# A two-helix minibinder against a Segatella HEPN domain

## The starting design

The target was a HEPN domain-containing protein from Segatella, and the sequence used may be just one domain of it.

Target: MKNGYVETAANRLYYAAYYAVSALLISYKYEASTHNGVIQMFGKVFLRNNIIDKKYGKTFNQLFSLRLTGDYEDRHILDMETEVLPLVEPAKELIDLVSEMAKKQLKELTL

Starting binder: MSEEEEIRKEVARHFAPAVDSMAMAIQAAEFLEGDDDDDDEELEEILESLMEAMRERLEELAQ

The two are predicted to dock like this:
Amino acid sequence: MKNGYVETAANRLYYAAYYAVSALLISYKYEASTHNGVIQMFGKVFLRNNIIDKKYGKTFNQLFSLRLTGDYEDRHILDMETEVLPLVEPAKELIDLVSEMAKKQLKELTL
Amino acid sequence: MSEEEEIRKEVARHFAPAVDSMAMAIQAAEFLEGDDDDDDEELEEILESLMEAMRERLEELAQ
């Protein structure tokens, strides 16, 4: 029971970041429809060009890896205190950044 | 102008599930907190603060 909730929390934290990054990509008129597609496009457009600090790409990849851990045969391998909690603040920073950037990009589209 | 409105709608459409996902993360954290773990209250507060910020951002994106 508890391990299922830890995996759920990690999974949903990743999806929160995923959808936020997807919204940023859409605001710049890019399309990506798979998890790997979103990660690669985020890297190509924002990280490779140093528009976004590469540490945010590391955060996104770490969150993606937490999601994949639930797909392994070893059920319940996520530890909340050592694996999920340390990513919460970095995830918050990532989501705040990409959503603020999307908002600013939409303002520029008006003109 | 119509193109801008479509892009705004699409951005909001993609961001709205981010808010829903955060709400689900909080719900899962609440179940973990039922075990009287002091760390649970800090996690829930952080996630709730983030969700409130994301809800405000969704309103800004959708206008």

All structures here were computed, and whether a mutation raised or lowered binding was predicted without any measurement to confirm it.

The 63-residue binder laid two helices, joined by an acidic loop, across a largely helical face of the target. In helix 1, Val11, His14 and Phe15 gathered around the target's Ala23 and Ile26, Ala18 and Ser21 faced its Ala16, and Phe31 and Leu32 reached its Tyr5.

In helix 2, Leu43, Ile46, Leu50 and Met54 followed a strip of the target that included Val88, Lys92 and Ile95. Further along, the binder's Arg57 and Glu60 formed salt bridges with the target's Glu100 and Lys103, respectively.

## Trial 1: I7R and D39P

I7R with D39P ranked far worse than the starting design. The binder's Ile7 had rested against the target's Lys29 and Leu109, while its Asp39 sat near the like-charged target Glu81. The variant could not be placed reliably. Arginine beside a lysine may be repelled, and proline can disturb a helix, so either could have been responsible.

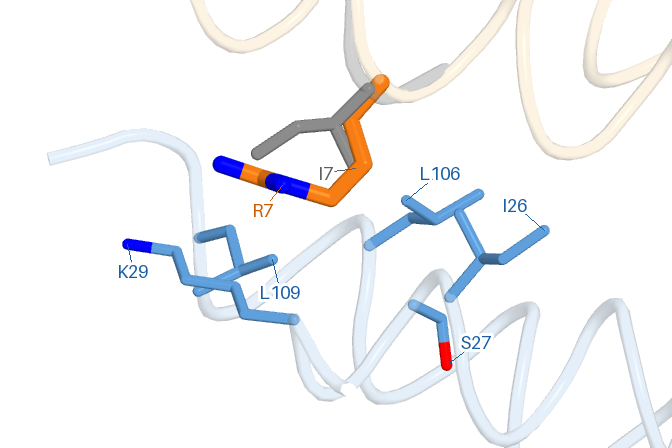
I7R near the target's Lys29 and Leu109, with the old side chain gray, the new one orange and target residues blue. Dashes in these pictures mark polar contacts in a single prediction; the text follows the consensus of the predictions, so the two can differ.

## Trial 2: M54A

The modelled interaction became much weaker with M54A. Met54 had reached from the binder's helix 2 to the target's Ile95, and with alanine no dependable binding arrangement emerged. A lone methyl group probably left a gap where methionine had supplied hydrophobic contact.

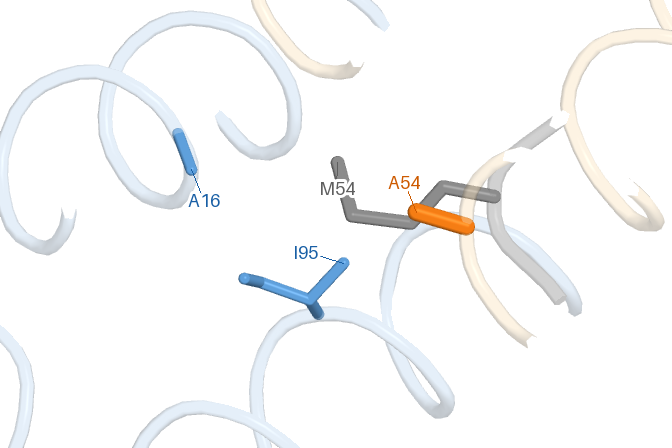
M54A beside the target's Ala16 and Ile95.

## Trial 3: L47F

L47F was computed to be strongly unfavorable. The binder's Leu47, in helix 2, had only grazed the target's Val88, and the variant's position on the target was uncertain. A rigid ring may have been hard to accommodate, although so light a contact explained little.

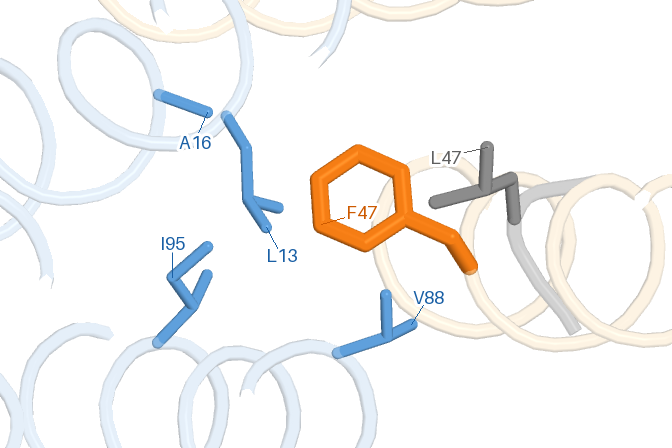
L47F laid onto the earlier design's pose, with the target's Leu13, Ala16, Val88 and Ile95.

## Trial 4: H14Q

H14Q was expected to hurt badly. The binder's His14 had lain against the target's Ala23 and Ile26, whereas glutamine gave no trustworthy complex. The flat histidine ring may have fitted this surface better than a flexible amide.

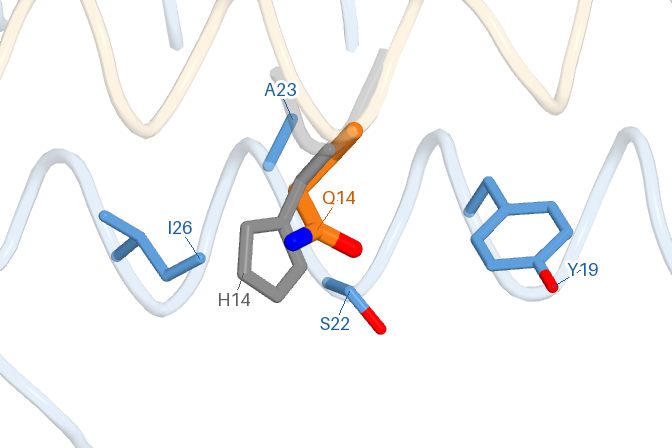
H14Q among the target's Tyr19, Ser22, Ala23 and Ile26.

## Trial 5: A18R and D35L

Together, A18R and D35L ranked far worse, leaving the binder's placement unresolved. Its Ala18 had fitted against the target's Ala16 and Tyr19, where a long, charged arginine would probably be crowded. Leucine in the binder's loop also could not replace the salt bridge from Asp35 to the target's Lys2.

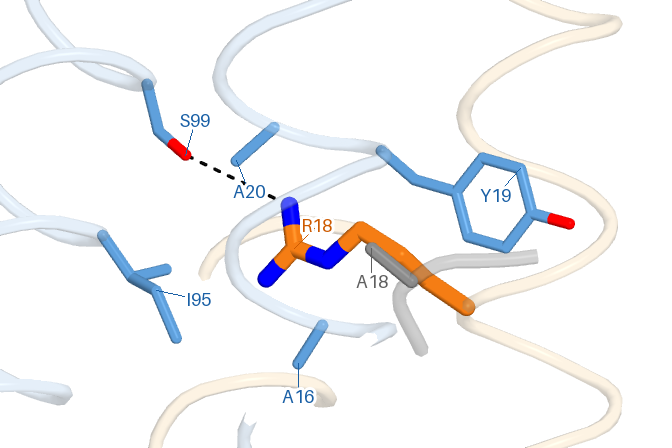
A18R with the target's Ala16, Tyr19, Ala20, Ile95 and Ser99.

## Trial 6: S21A and R57V

The modelled interaction weakened with S21A and R57V. Binder Ala21 kept serine's contacts with the target's Arg12, Tyr15 and Ala16. Binder Val57 still met the target's Lys103, but lacked arginine's hydrogen bonds to Ser99 and salt bridge to Glu100. Those losses made R57V the likelier cause.

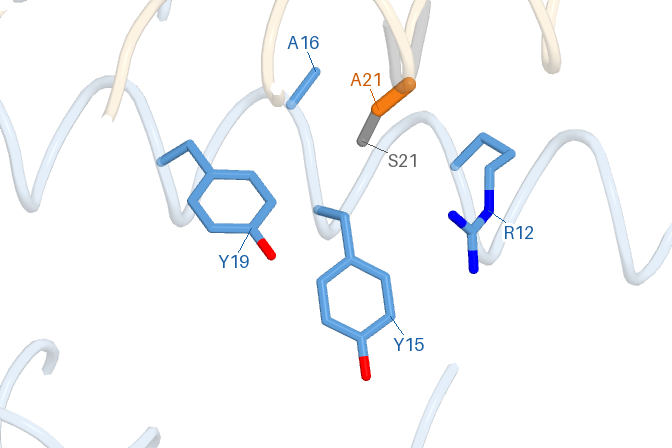
S21A facing the target's Arg12, Tyr15, Ala16 and Tyr19.

## Trial 7: S21A and F31E

Pairing S21A with F31E was computed to be highly unfavorable, and no convincing complex formed. The binder lost a hydroxyl near the target's Arg12, Tyr15 and Ala16, and traded the ring against the target's Tyr5 for a carboxylate. Neither change could be blamed separately.

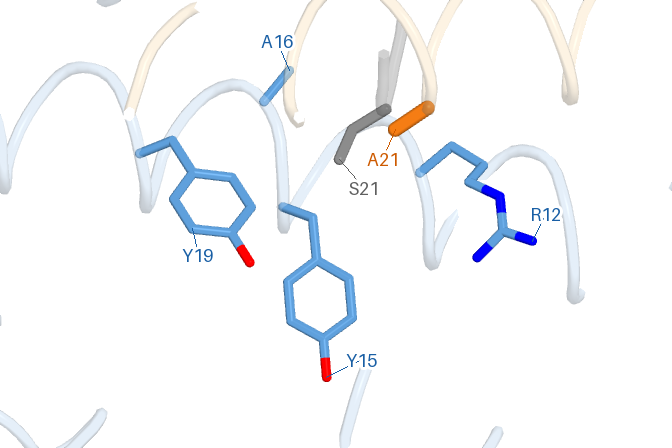
S21A near the target's Arg12, Tyr15, Ala16 and Tyr19.

## Trial 8: P17R and F31E

P17R with F31E ranked better and became the best design so far. Binder Arg17 lay against the target's Tyr19, as proline had, and binder Glu31 retained the contact with the target's Tyr5. The binder's His14 now also reached Tyr19. Replacing proline restores a backbone hydrogen-bond donor, which may have steadied helix 1, and arginine can lie flat along an aromatic ring.

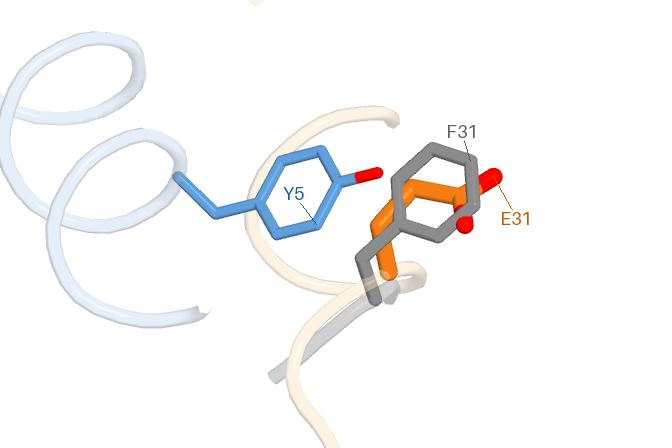
F31E beside the target's Tyr5.

## Trial 9: V11M, A18Y and G34Y

V11M, A18Y and G34Y were together expected to hurt severely. The binder's Val11 had nestled among the target's Ala23, Ile26, Ser27 and Leu106, its Ala18 had met Ala16, and its loop residue Gly34 had brushed Lys2. All the replacements were larger, so crowding may explain why no reliable placement was found.

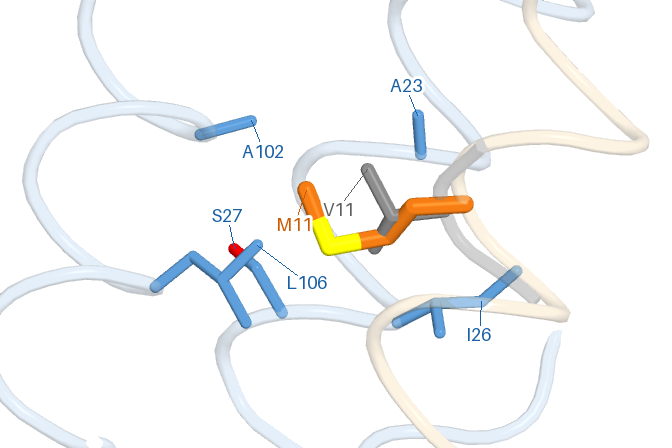
V11M among the target's Ala23, Ile26, Ser27, Ala102 and Leu106.

## Trial 10: S21N and M24W

With S21N and M24W, the modelled interaction was weaker. Binder Asn21 added a hydrogen bond to the target's Arg12, and Trp24 lay against that arginine as methionine had. However, the binder's Leu43 lost contact with the target's Val88. The added bulk may have shifted the helices, outweighing the new bond.

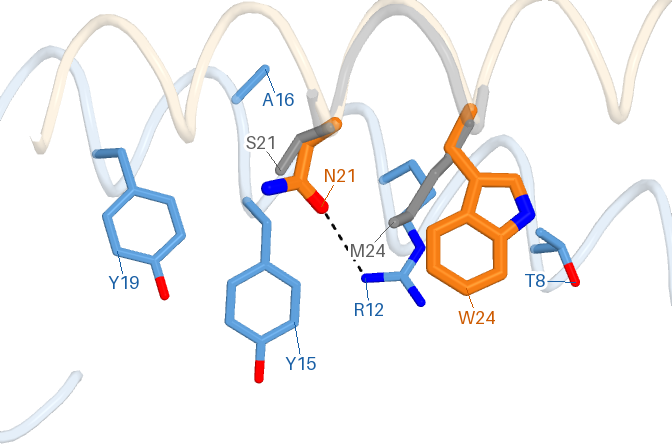
S21N and M24W near the target's Thr8, Arg12, Tyr15, Ala16 and Tyr19.

## Trial 11: R17T and L61F

R17T plus L61F ranked far below the best design so far. Binder Thr17 still touched the target's Tyr19, but Phe61 made no lasting contact where leucine had met the target's Leu106. Both that loss and threonine's poorer helix-forming tendency were plausible causes.

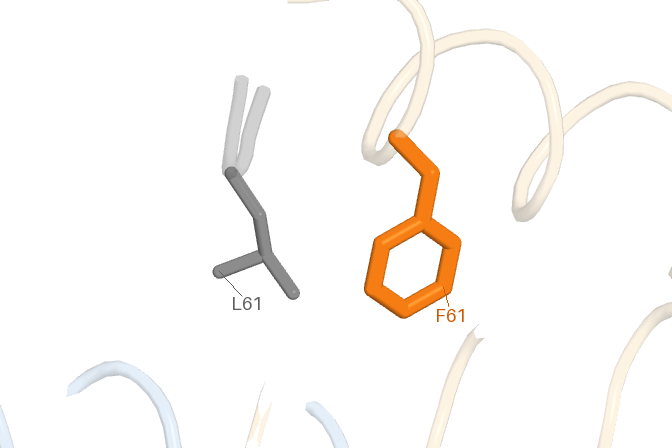
L61F, with the old binder laid onto the new pose and no target residue near enough to draw.

## Trial 12: L47F

On this newer background, L47F was computed to be unfavorable. Binder Leu47 had only skimmed the target's Leu13, whereas phenylalanine met Ala9, Leu13 and Val88. At the far end of the interface, the binder's Glu3 lost its contact with the target's Lys29. The contacts did not clearly explain the result, and touching more of the target was no guarantee of a better design.

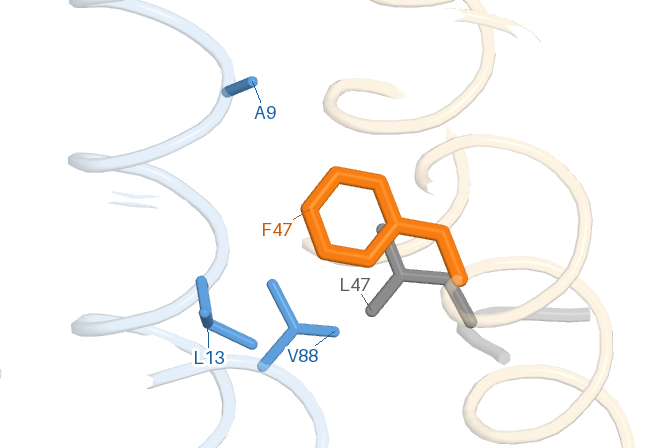
L47F with the target's Ala9, Leu13 and Val88.

## Trial 13: S21A

S21A alone strengthened the modelled interaction and was carried forward. Alanine kept serine's contacts with the target's Tyr15 and Ala16, while the binder's Leu47 gained contact with the target's Val88. Alanine favors helices and has no hydroxyl to bury, which probably suited this close approach.

This design differed from the trial 7 variant only by P17R. With Ala21 and Glu31 in the binder, arginine at position 17 was therefore predicted to be much better than proline.

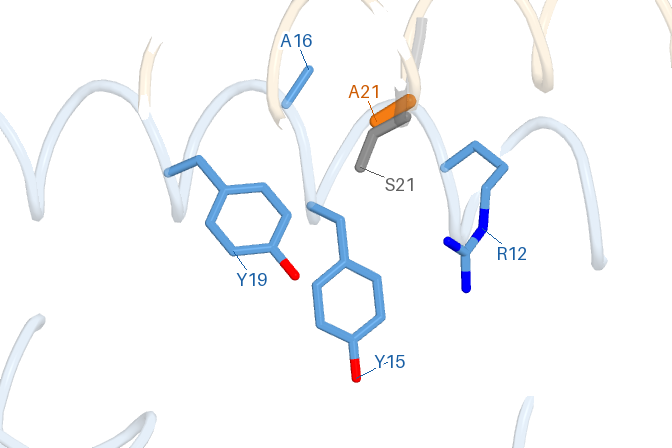
S21A with the target's Arg12, Tyr15, Ala16 and Tyr19.

## Trial 14: E31N and D39E

The combination of E31N and D39E was expected to hurt greatly. Binder Asn31 stayed against the target's Tyr5, but Glu39 lost aspartate's contacts with the target's Glu81 and Leu85. The binder's Ile46 and Leu50 also lost contacts, suggesting that helix 2 had shifted. The longer acid may have been pushed away by Glu81, though it was not tested alone.

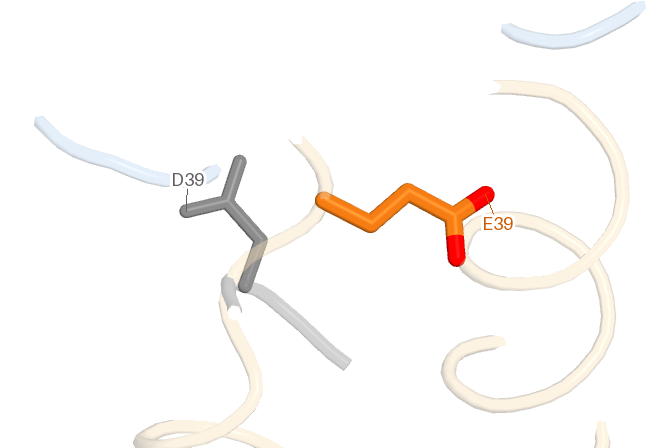
D39E, with the old binder laid onto the new pose and no target residue within drawing range.

## Trial 15: R57V

By itself, R57V ranked far worse. The binder's Arg57 had formed salt bridges with the target's Asp96 and Glu100 and a hydrogen bond with Ser99. Valine made only glancing contact with the target's Ile95 and Ser99. This acidic patch appeared to need a long, positively charged partner, supporting the reading of trial 6.

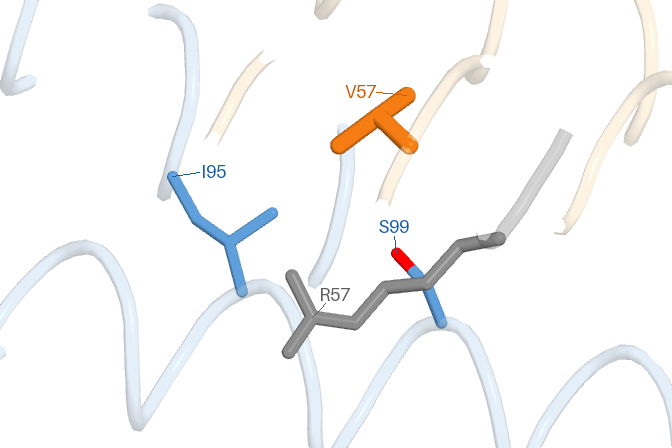
R57V near the target's Ile95 and Ser99, with the old binder laid onto the new pose.

## Trial 16: H14K

H14K made the modelled interaction far weaker. Binder Lys14 touched the same target residues as histidine, namely Tyr19, Ser22, Ala23 and Ile26, so those contacts did not explain the drop. Taken with H14Q, it suggested that this site preferred a compact ring to a flexible polar chain.

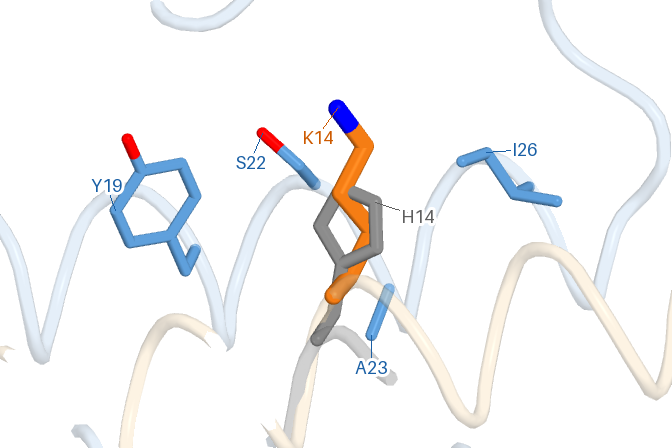
H14K against the target's Tyr19, Ser22, Ala23 and Ile26.

## Trial 17: A18G and L50Y

A18G with L50Y was computed to be very unfavorable. Binder Gly18 scarcely reached the target's Ala16, and Tyr50 kept the target's Ile95 but lost leucine's contacts with Lys92 and Asp96. The binder's Arg57 also lost close contact with the target's Glu100 and Lys103. Glycine may have loosened helix 1, or tyrosine may have displaced helix 2.

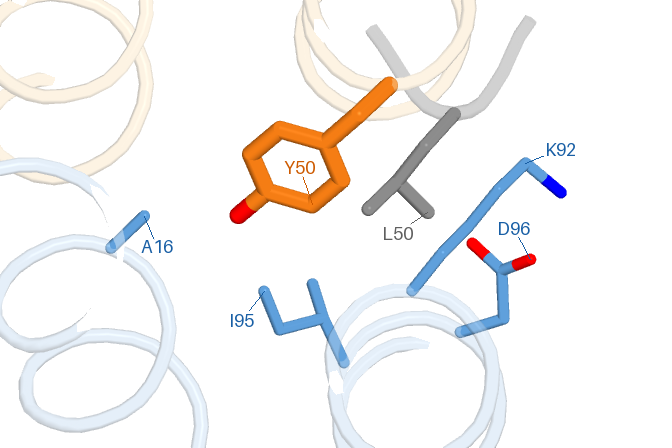
L50Y with the target's Ala16, Lys92, Ile95 and Asp96.

## Trial 18: A25M, L50M and L58I

A25M, L50M and L58I were jointly expected to help, and all were kept. Binder Met25 settled against the target's Ala9 and Leu13, which alanine had hardly reached. Met50 retained the target's Lys92 but gave up Ile95 and Asp96, while the binder's Met22 gained Ala16 and Ile95. Binder position 58 had no persistent target contact before or after. Methionine filling hydrophobic space at position 25 was a plausible explanation, but no variant isolated it.

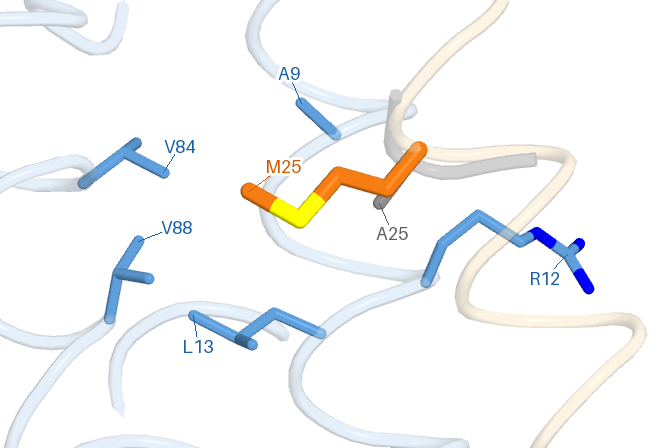
A25M among the target's Ala9, Arg12, Leu13, Val84 and Val88.

## Trial 19: E10R, M24E and L61I

E10R, M24E and L61I ranked about level with the best design so far and were not retained. Binder Arg10 stayed on the target's Ile26 and added a salt bridge to the target's own Glu31. Binder Glu24 added another to the target's Arg12, and Ile61 preserved leucine's contacts with the target's Lys103 and Leu106. Exposed salt bridges compete with water, which may explain the lack of gain.

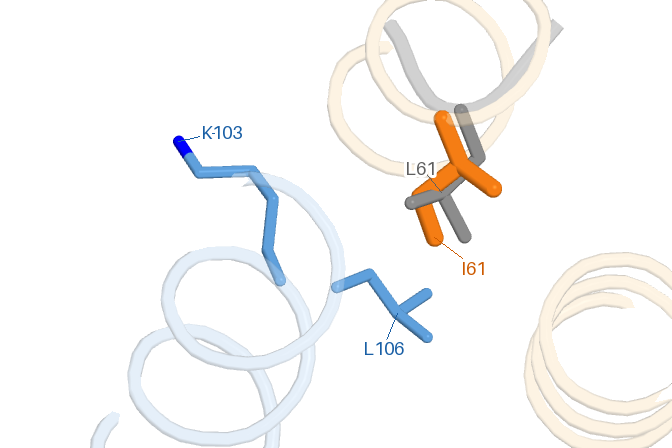
L61I beside the target's Lys103 and Leu106.

## The final design

The best design overall came from trial 18 and carried P17R, S21A, A25M, F31E, L50M and L58I. It ranked far better than the start, and its interface was predicted with confidence.

Final binder: MSEEEEIRKEVARHFARAVDAMAMMIQAAEELEGDDDDDDEELEEILESMMEAMRERIEELAQ

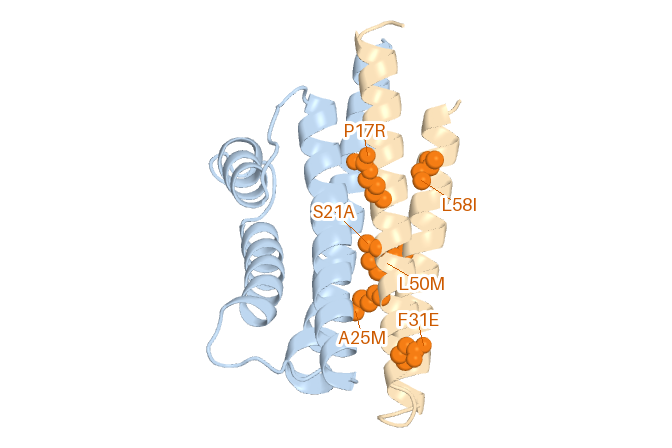
The final complex, with the target pale blue, the binder pale orange and side chains that differ from the start as orange spheres.

## What this target wants from a binder

Along helix 1, the predictions favored close shape matching. The binder's His14 suited the target's Tyr19, Ser22, Ala23 and Ile26, with Val11 and Phe15 alongside it. Arginine at binder position 17 suited the target's Tyr19, and alanines at 18 and 21 suited the approach to its Ala16. Methionine at 25 could reach the target's Ala9 and Leu13, although its benefit was seen only in combination.

Along helix 2, the predictions favored nonaromatic hydrophobic side chains at binder positions 43, 46, 47, 50 and 54, following the target from Leu85 to Ser99. Single mutations particularly supported keeping Met54, and keeping Arg57 opposite the target's Asp96 and Glu100.

The clearest changes to avoid in the binder were glutamine or lysine at 14, phenylalanine at 47, alanine at 54 and valine at 57. Bulk at 18 or 21 and aromatic rings at 50 or 61 also fared poorly, but only alongside other mutations. Overall, the predictions favored well-fitted helices and the Arg57 anchor over simply adding contacts or salt bridges.